Engineer: How does a nanobody grip a site that mixes polar strands with loops bearing a tryptophan, an arginine and acidic side chains? The target is the mycobacterial lipoprotein LppE: MEARTIKVLINGSDTGHHLVDCTQVRWLWTLKTLKDDPGITAQLETGGDVVAKLVQINNLGGFTGTFGQDVTGAAQASLRNGTFTIVGTAVGWYDDKPGERSSARFEIITAC

The starting nanobody is: EVQLVESGGGLVQAGGSLRLSCVASGIDSQLAVVAWYRQPPGNERDWVATISIATSAIADSVKGRFTVSRDNAKNTLYLQMNSLEPEDTATYYCWDYIFEIWGQGTLVTVSS

This is the structural model for those sequences.
């Protein structure tokens, strides 16, 4: 995996090449594409089990939406050999039907 | 405990401007996905605009005249309506995609 890159799949489809900025404060990680739109922001904690806290998807695969722990969507995260993986569902809208509440599956992979 | 409250409606002459507010309580601004709808008298609710943290969409019928924005510190979403036409007369509602709740609405009347 190339350094400073992040792979983002929406409904199983690769959304292309993305550069990522990873920051860490204590056990909280923030993984953010250099562009906000199209782009993503993801947060997860590593202090114990690896837990996904937030995923914001902005105009990727035609989808904009959010996962929030215990609020909306669902996600699982892992950290293995320096690689983060977040898999889940987010709630939001597709570009062709923006007034319609929808969901999408996402997969986020990065070694930062 | 989650609540949406619209305000800023009123009577305005054609060609005028009006800014509507939607105050969201109990909703984390990082997760908010909120839409503006309008319901003309005797008609169905029509989608107007949607906004998330970094991305928005506007209905073609009002594009160029209406803009949508947010103030995260106040948990408030705005609909700026310019160049108003009598056909914009409606009750305007905000809708939250996450909790699937409506506000009570605010009436906009545009006179010729």
């Amino acid at each position: 995996m190339e350094a400073r890159t992040i792979k983002v799949l929406i409904n199983g489809s690769d959304t292309g090449h993305h550069l990522v900025d990873c920051t860490q404060v204590r056990w909280l990680w923030t993984l953010k594409t250099l562009k906000d739109d199209p782009g993503i922001t993801a947060q997860l904690e590593t202090g114990g089990d690896v837990v996904a806290k937030l995923v914001q998807i902005n105009n990727l695969g035609g989808f904009t939406g959010t996962f929030g722990q215990d609020v909306t969507g669902a996600a699982q995260a892992s950290l293995r050999n320096g690689t983060f993986t977040i898999v889940g569902t987010a709630v939001g809208w597709y570009d062709d039907k923006p007034g319609e509440r929808s969901s999408a599956r996402f997969e986020i992979i990065t070694a930062c | 405990e989650v609540q949406l409250v619209e305000s800023g409606g009123g009577l305005v002459q054609a060609g005028g401007s009006l800014r509507l507010s939607c105050v969201a309580s109990g909703i984390d601004s990082q997760l908010a996905v909120v839409a503006w709808y309008r319901q003309p008298p005797g008609n169905e609710r029509d989608w107007v605009a949607t906004i998330s943290i970094a991305t928005s969409a506007i209905a073609d019928s009002v594009k160029g005249r209406f803009t949508v924005s947010r103030d995260n510190a106040k948990n408030t979403l705005y609909l700026q309506m310019n160049s108003l036409e009598p056909e914009d007369t409606a009750t305007y509602y905000c809708w939250d995609y996450i909790f699937e709740i409506w506000g009570q609405g605010t009436l906009v009347t545009v006179s010729s």

Analyst: Its CDRs and part of its framework have to cover nonpolar patches while accommodating the polar groups beside them. All structures and outcomes here are computed, and none is measured. Numbering runs sequentially along each chain.

Engineer: The first step is L31I/S52T. In CDR1, L31 lies against target L54, T66, G68 and V71; in CDR2, S52 touches target W93. True or false: binding changes very little.

Analyst: False; predicted binding deteriorates sharply, with no reliable bound arrangement. Branching near the backbone may fit poorly, but neither edit can be singled out.

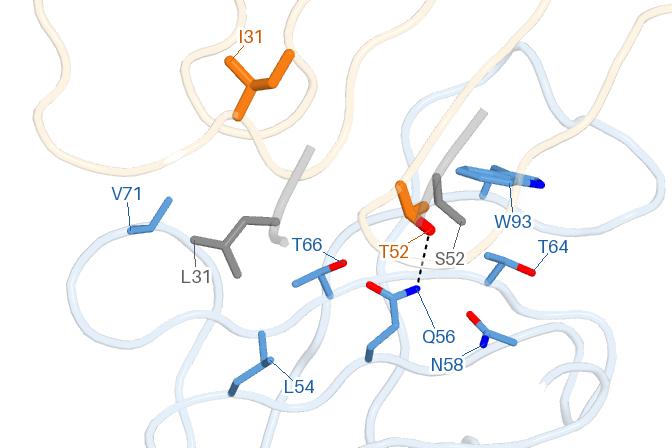
L31I/S52T near target L54, T66, V71 and W93, with old side chains gray, new ones orange and target residues blue. In every panel, a dashed line is a polar contact in that particular model; a bond that most other predictions lack is treated as absent in the text.

Engineer: Binder Q30 hydrogen-bonds through its backbone to target Q56, and binder S56 grazes target W93. Would Q30E/S56T be a gain or a loss?

Analyst: A predicted loss. E30 keeps the bond, T56 has no stable contact, and binder I98 loses target V91. The added charge may be unwelcome, though the contacts don't show why.

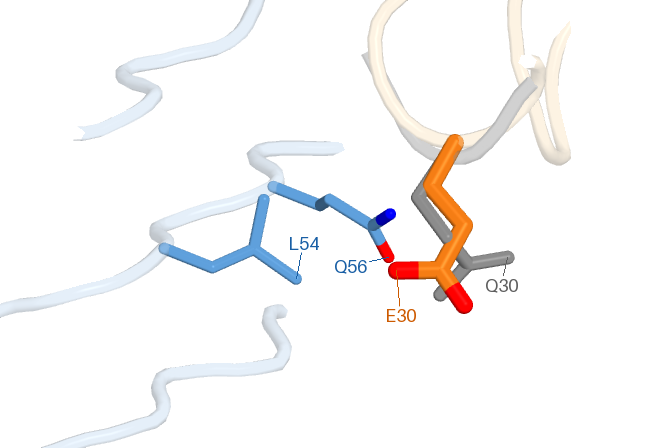
Q30E beside target L54 and Q56.

Engineer: In CDR2, I53 rests on target Q56, while A54 just reaches target D37 and N58. Should I53V/A54V be avoided?

Analyst: No, it boosts predicted binding and becomes the running best. V53 retains target Q56, and V54 settles against target D36 and N58. Filling that space may outweigh the lost packing against target T66 and V91, though the edits share the credit.

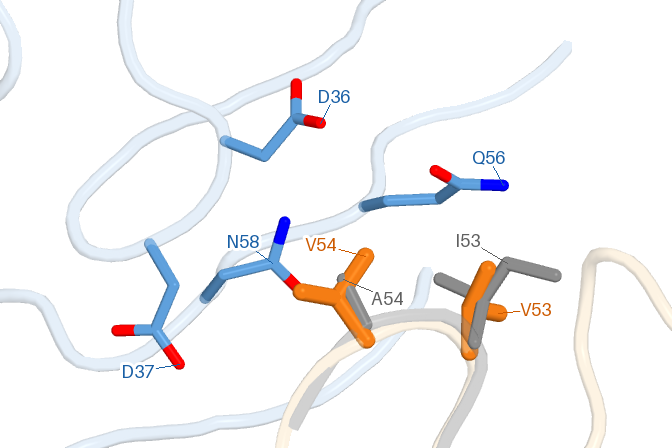
I53V/A54V with target D36, D37, Q56 and N58.

Engineer: Binder T55 hydrogen-bonds to target D37 and touches T64 and W93. True or false: compared with the running best, T55E changes little.

Analyst: False; modelled binding deteriorates greatly, and no convincing complex forms. Glutamate replaces a hydrogen-bond donor with a negative charge, which target D37 probably repels.

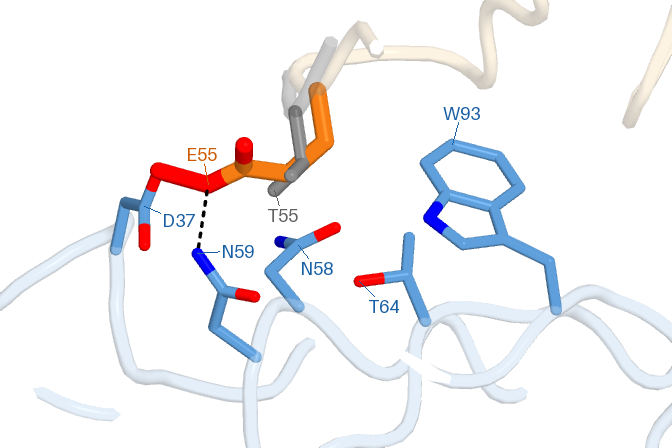
T55E near target D37, T64 and W93.

Engineer: Would S52D, at the serine against target W93, be a gain or a loss?

Analyst: A large predicted loss, although D52 keeps that contact and both it and binder T55 gain hydrogen bonds to target N58. Stripping water from a carboxylate may cost more than those bonds repay.

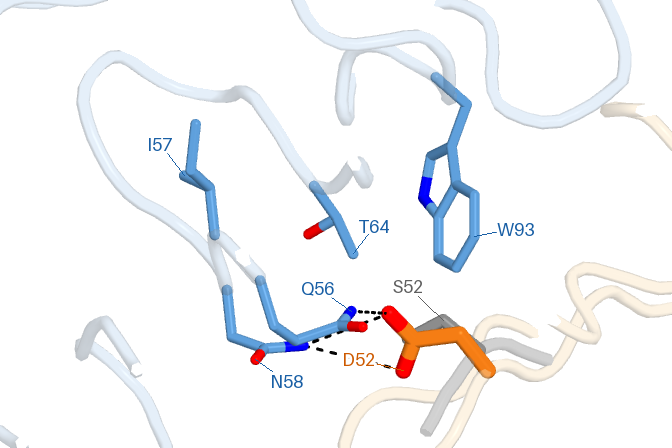
S52D near target N58, T64 and W93.

Engineer: Binder L31 now touches target L54, G68 and V71, with a backbone hydrogen bond to T66. Binder I51 skims target W93, and S52 leans on it. Should L31M/I51V/S52P be avoided?

Analyst: Yes, predicted binding drops steeply, leaving no dependable pose. Proline may distort CDR2, but this step doesn't isolate it.

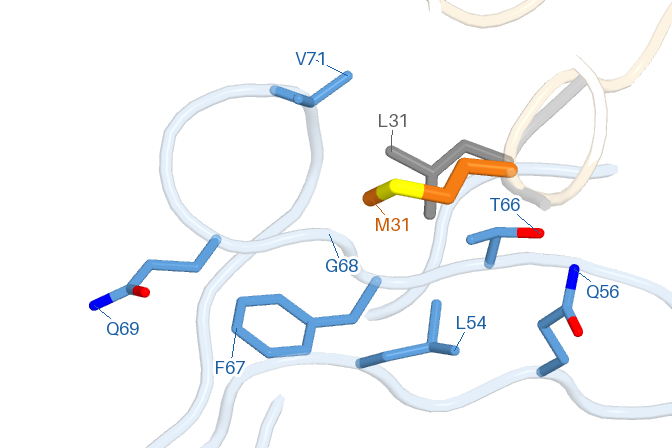
L31M among target L54, T66, G68 and V71.

Engineer: In CDR3, Y97 touches target G92 and R101, hydrogen-bonds to the target's P98 backbone, and bonds to R101 through its own backbone. True or false: Y97M changes little.

Analyst: False; predicted binding improves, and the edit is carried forward. M97 gives up the P98 bond, keeps the rest and adds target W93 and E100. Binder I98 regains target V91 and gains a backbone bond to R101, while binder L31 again packs against target T66. Flexible methionine probably fits this space better than a rigid ring.

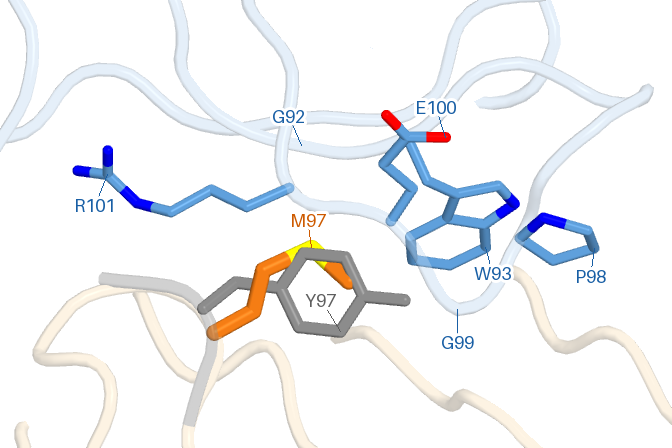
Y97M amid target G92, W93, P98, E100 and R101.

Engineer: Binder S56 only brushes target W93. Would S56T alone be a gain or a loss?

Analyst: Neither one, by prediction, so it isn't kept. T56 makes no lasting contact. That points to Q30E as the likelier cause of the earlier loss, though the background differs.

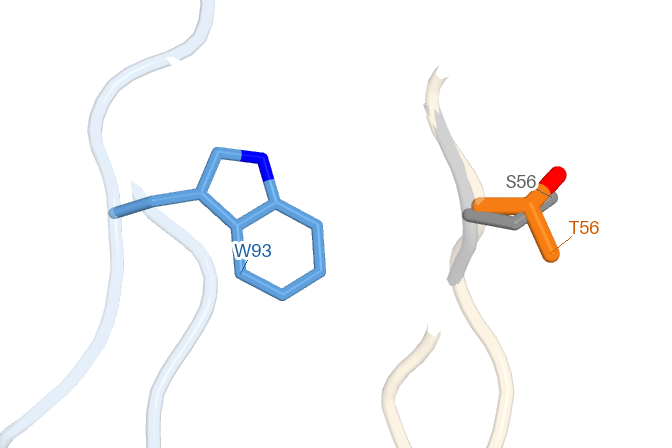
S56T beside target W93.

Engineer: Binder M97 contacts target G92, W93, E100 and R101, with that backbone bond to R101. Should M97P be avoided?

Analyst: Yes, computed binding drops drastically, with no trustworthy pose. Proline lacks both a backbone NH and methionine's reach, and either could matter.

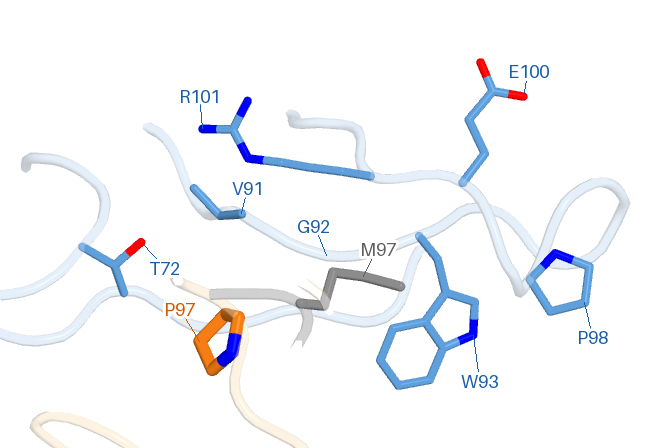
M97P near target G92, W93, E100 and R101.

Engineer: Binder T50 and S52 touch target W93, and T50 bonds to the target's P98 backbone. Binder I98 touches target T72 and V91 and bonds to R101. True or false: T50S/S52P/I98V changes little.

Analyst: False; predicted binding deteriorates severely, and the placement is uncertain. S52P is again suspect, but trimming two packing side chains may also hurt.

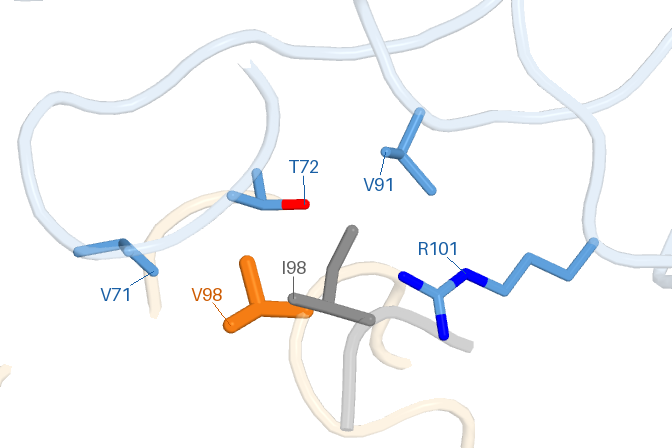
I98V near target T72, V91 and R101.

Engineer: Would S52D/I98V/F99N be a gain or a loss? Binder S52 and I98 have those same partners, and F99 lies on target V71.

Analyst: A large predicted loss. D52 still meets target W93, but V98 hardly reaches the target, N99 has no steady partner, and packing against target L54 and Q56 is lost elsewhere. S52D is harmful alone, so the CDR3 edits' share is unclear.

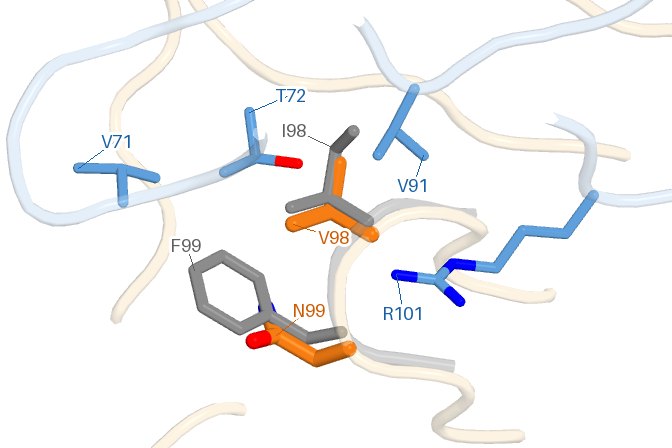
I98V/F99N with target V71, T72, V91 and R101.

Engineer: In CDR2, A57 touches target P98. Should A57V be avoided?

Analyst: Not necessarily; it's predicted to be neutral, and alanine stays. V57 reaches target W93 as well as P98, but the extra contact brings no evident benefit.

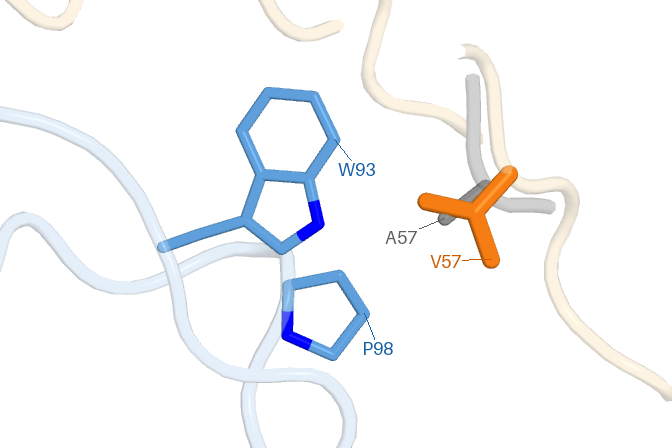
A57V beside target W93 and P98.

Engineer: Binder T55 bonds to target D37, binder I98 covers target T72 and V91, and binder E100 lies against target R101. True or false: T55L/I98V/E100L changes little.

Analyst: False; expected binding deteriorates. L55 adds target N58 and N59 but loses the D37 bond, V98 loses target V91 and the R101 bond, and L100 still touches R101, now without an opposing charge. Extra nonpolar surface seems a poor substitute for matched polar groups.

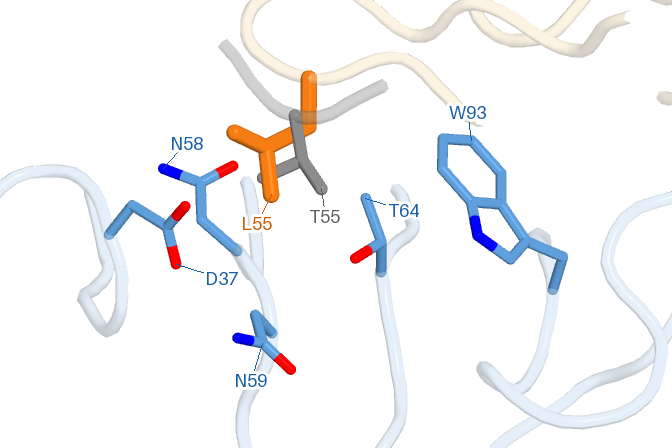
T55L among target D37, N58, N59, T64 and W93.

Engineer: Binder S52 rests on target W93, which S56 grazes, and binder F99 meets target V71. Would S52G/S56T/F99G be a gain or a loss?

Analyst: A predicted gain, and all three edits join the running best. Binder G52 and T56 only skim target W93, binder G99 has no stable contact, and binder L31 gains a backbone bond to target T66. Glycine may let the loops settle better, but the edited residues' own contacts don't explain the gain.

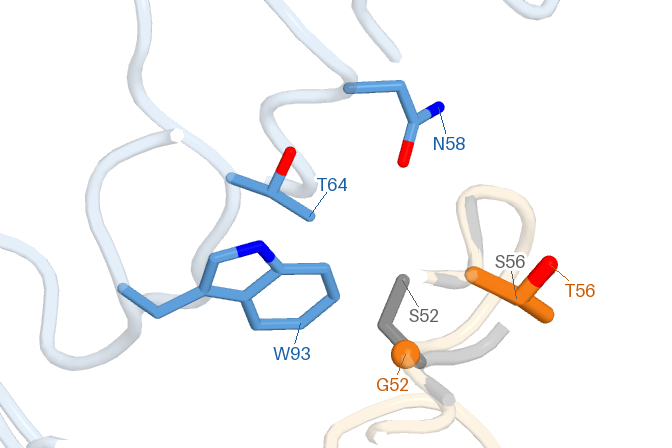
S52G/S56T near target N58, T64 and W93.

Engineer: Binder L31 spans target L54, T66, G68 and V71, while binder G52 and T56 brush target W93. Should L31A/G52L/T56K be avoided?

Analyst: Yes, predicted binding drops. A31 keeps only target V71, L52 presses on target T64, G65, T66 and W93, and K56 stays marginal. Despite some gains elsewhere, binder V53 and V54 lose their packing, suggesting that leucine displaces CDR2 while alanine underfills its patch.

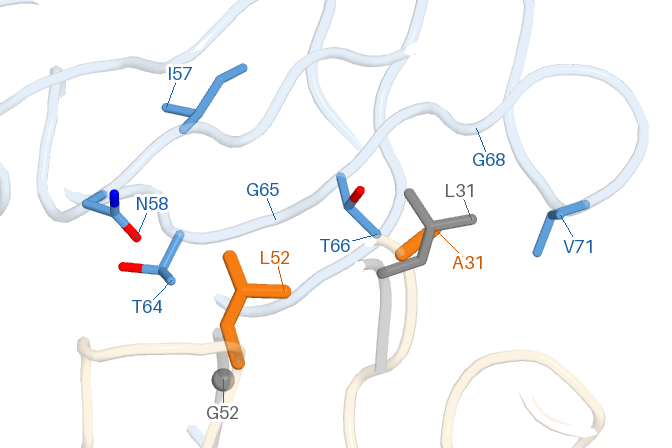
L31A/G52L near target T64, G65, T66 and V71.

Engineer: With binder L31 and T56 placed as before, and V54 against target D36 and N58, true or false: L31G/V54T/T56I changes little.

Analyst: False; modelled binding deteriorates sharply. T54 hydrogen-bonds to target N58, but G31 and I56 hold nothing steadily, and binder Q30 loses target L54 and Q56. Removing leucine plausibly unseats CDR1.

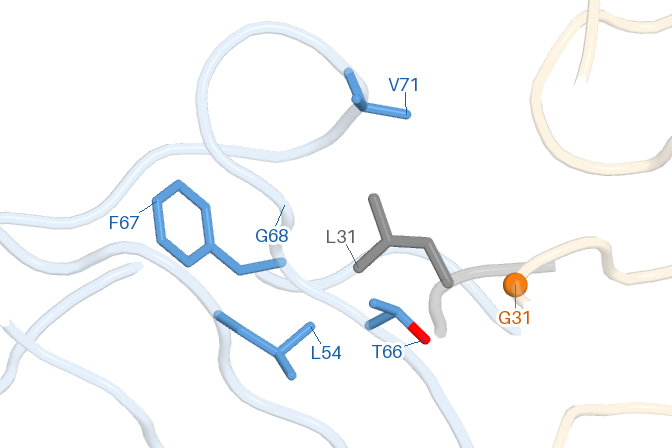
L31G near target L54, T66, G68 and V71.

Engineer: Which design is best overall?

Analyst: The one carrying S52G/I53V/A54V/S56T/Y97M/F99G, which has a confidently modelled interface and is predicted to bind far better than the start: EVQLVESGGGLVQAGGSLRLSCVASGIDSQLAVVAWYRQPPGNERDWVATIGVVTTAIADSVKGRFTVSRDNAKNTLYLQMNSLEPEDTATYYCWDMIGEIWGQGTLVTVSS

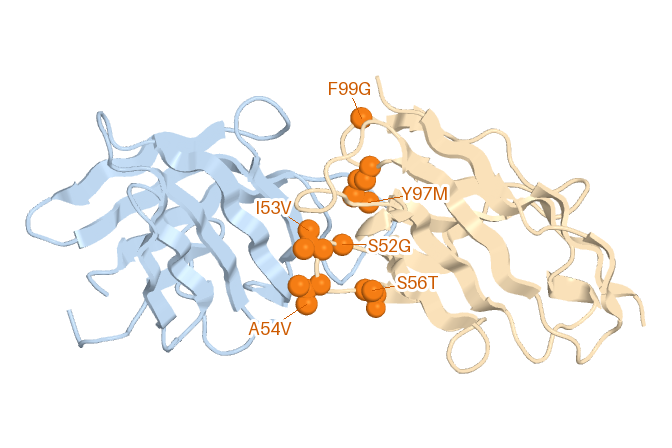
The final complex, with the target pale blue, the binder pale orange and side chains that differ from the start as orange spheres.

Engineer: What does this target want from a binder?

Analyst: The predictions favor leucine at binder 31, covering the target's L54 to V71 patch, and methionine at 97, reaching target W93 and R101, with I98 beside it and binder E100 against R101. In CDR2 they favor valines at 53 and 54, threonine at 55 bonding to target D37, and a tiny residue at 52, though glycine succeeds only as part of a combined step. Binder V33 and T50 support target W93, while framework Y37 and W47 hold the target's P98 and G99 stretch.

Binder positions 56 and 57 tolerate modest changes, and 99 needs no ring in the final design. The predictions disfavor acids at 52 and 55 and proline at 97. Less certainly, they also argue against acid at 30, bulk or proline at 52, and shrinking 31.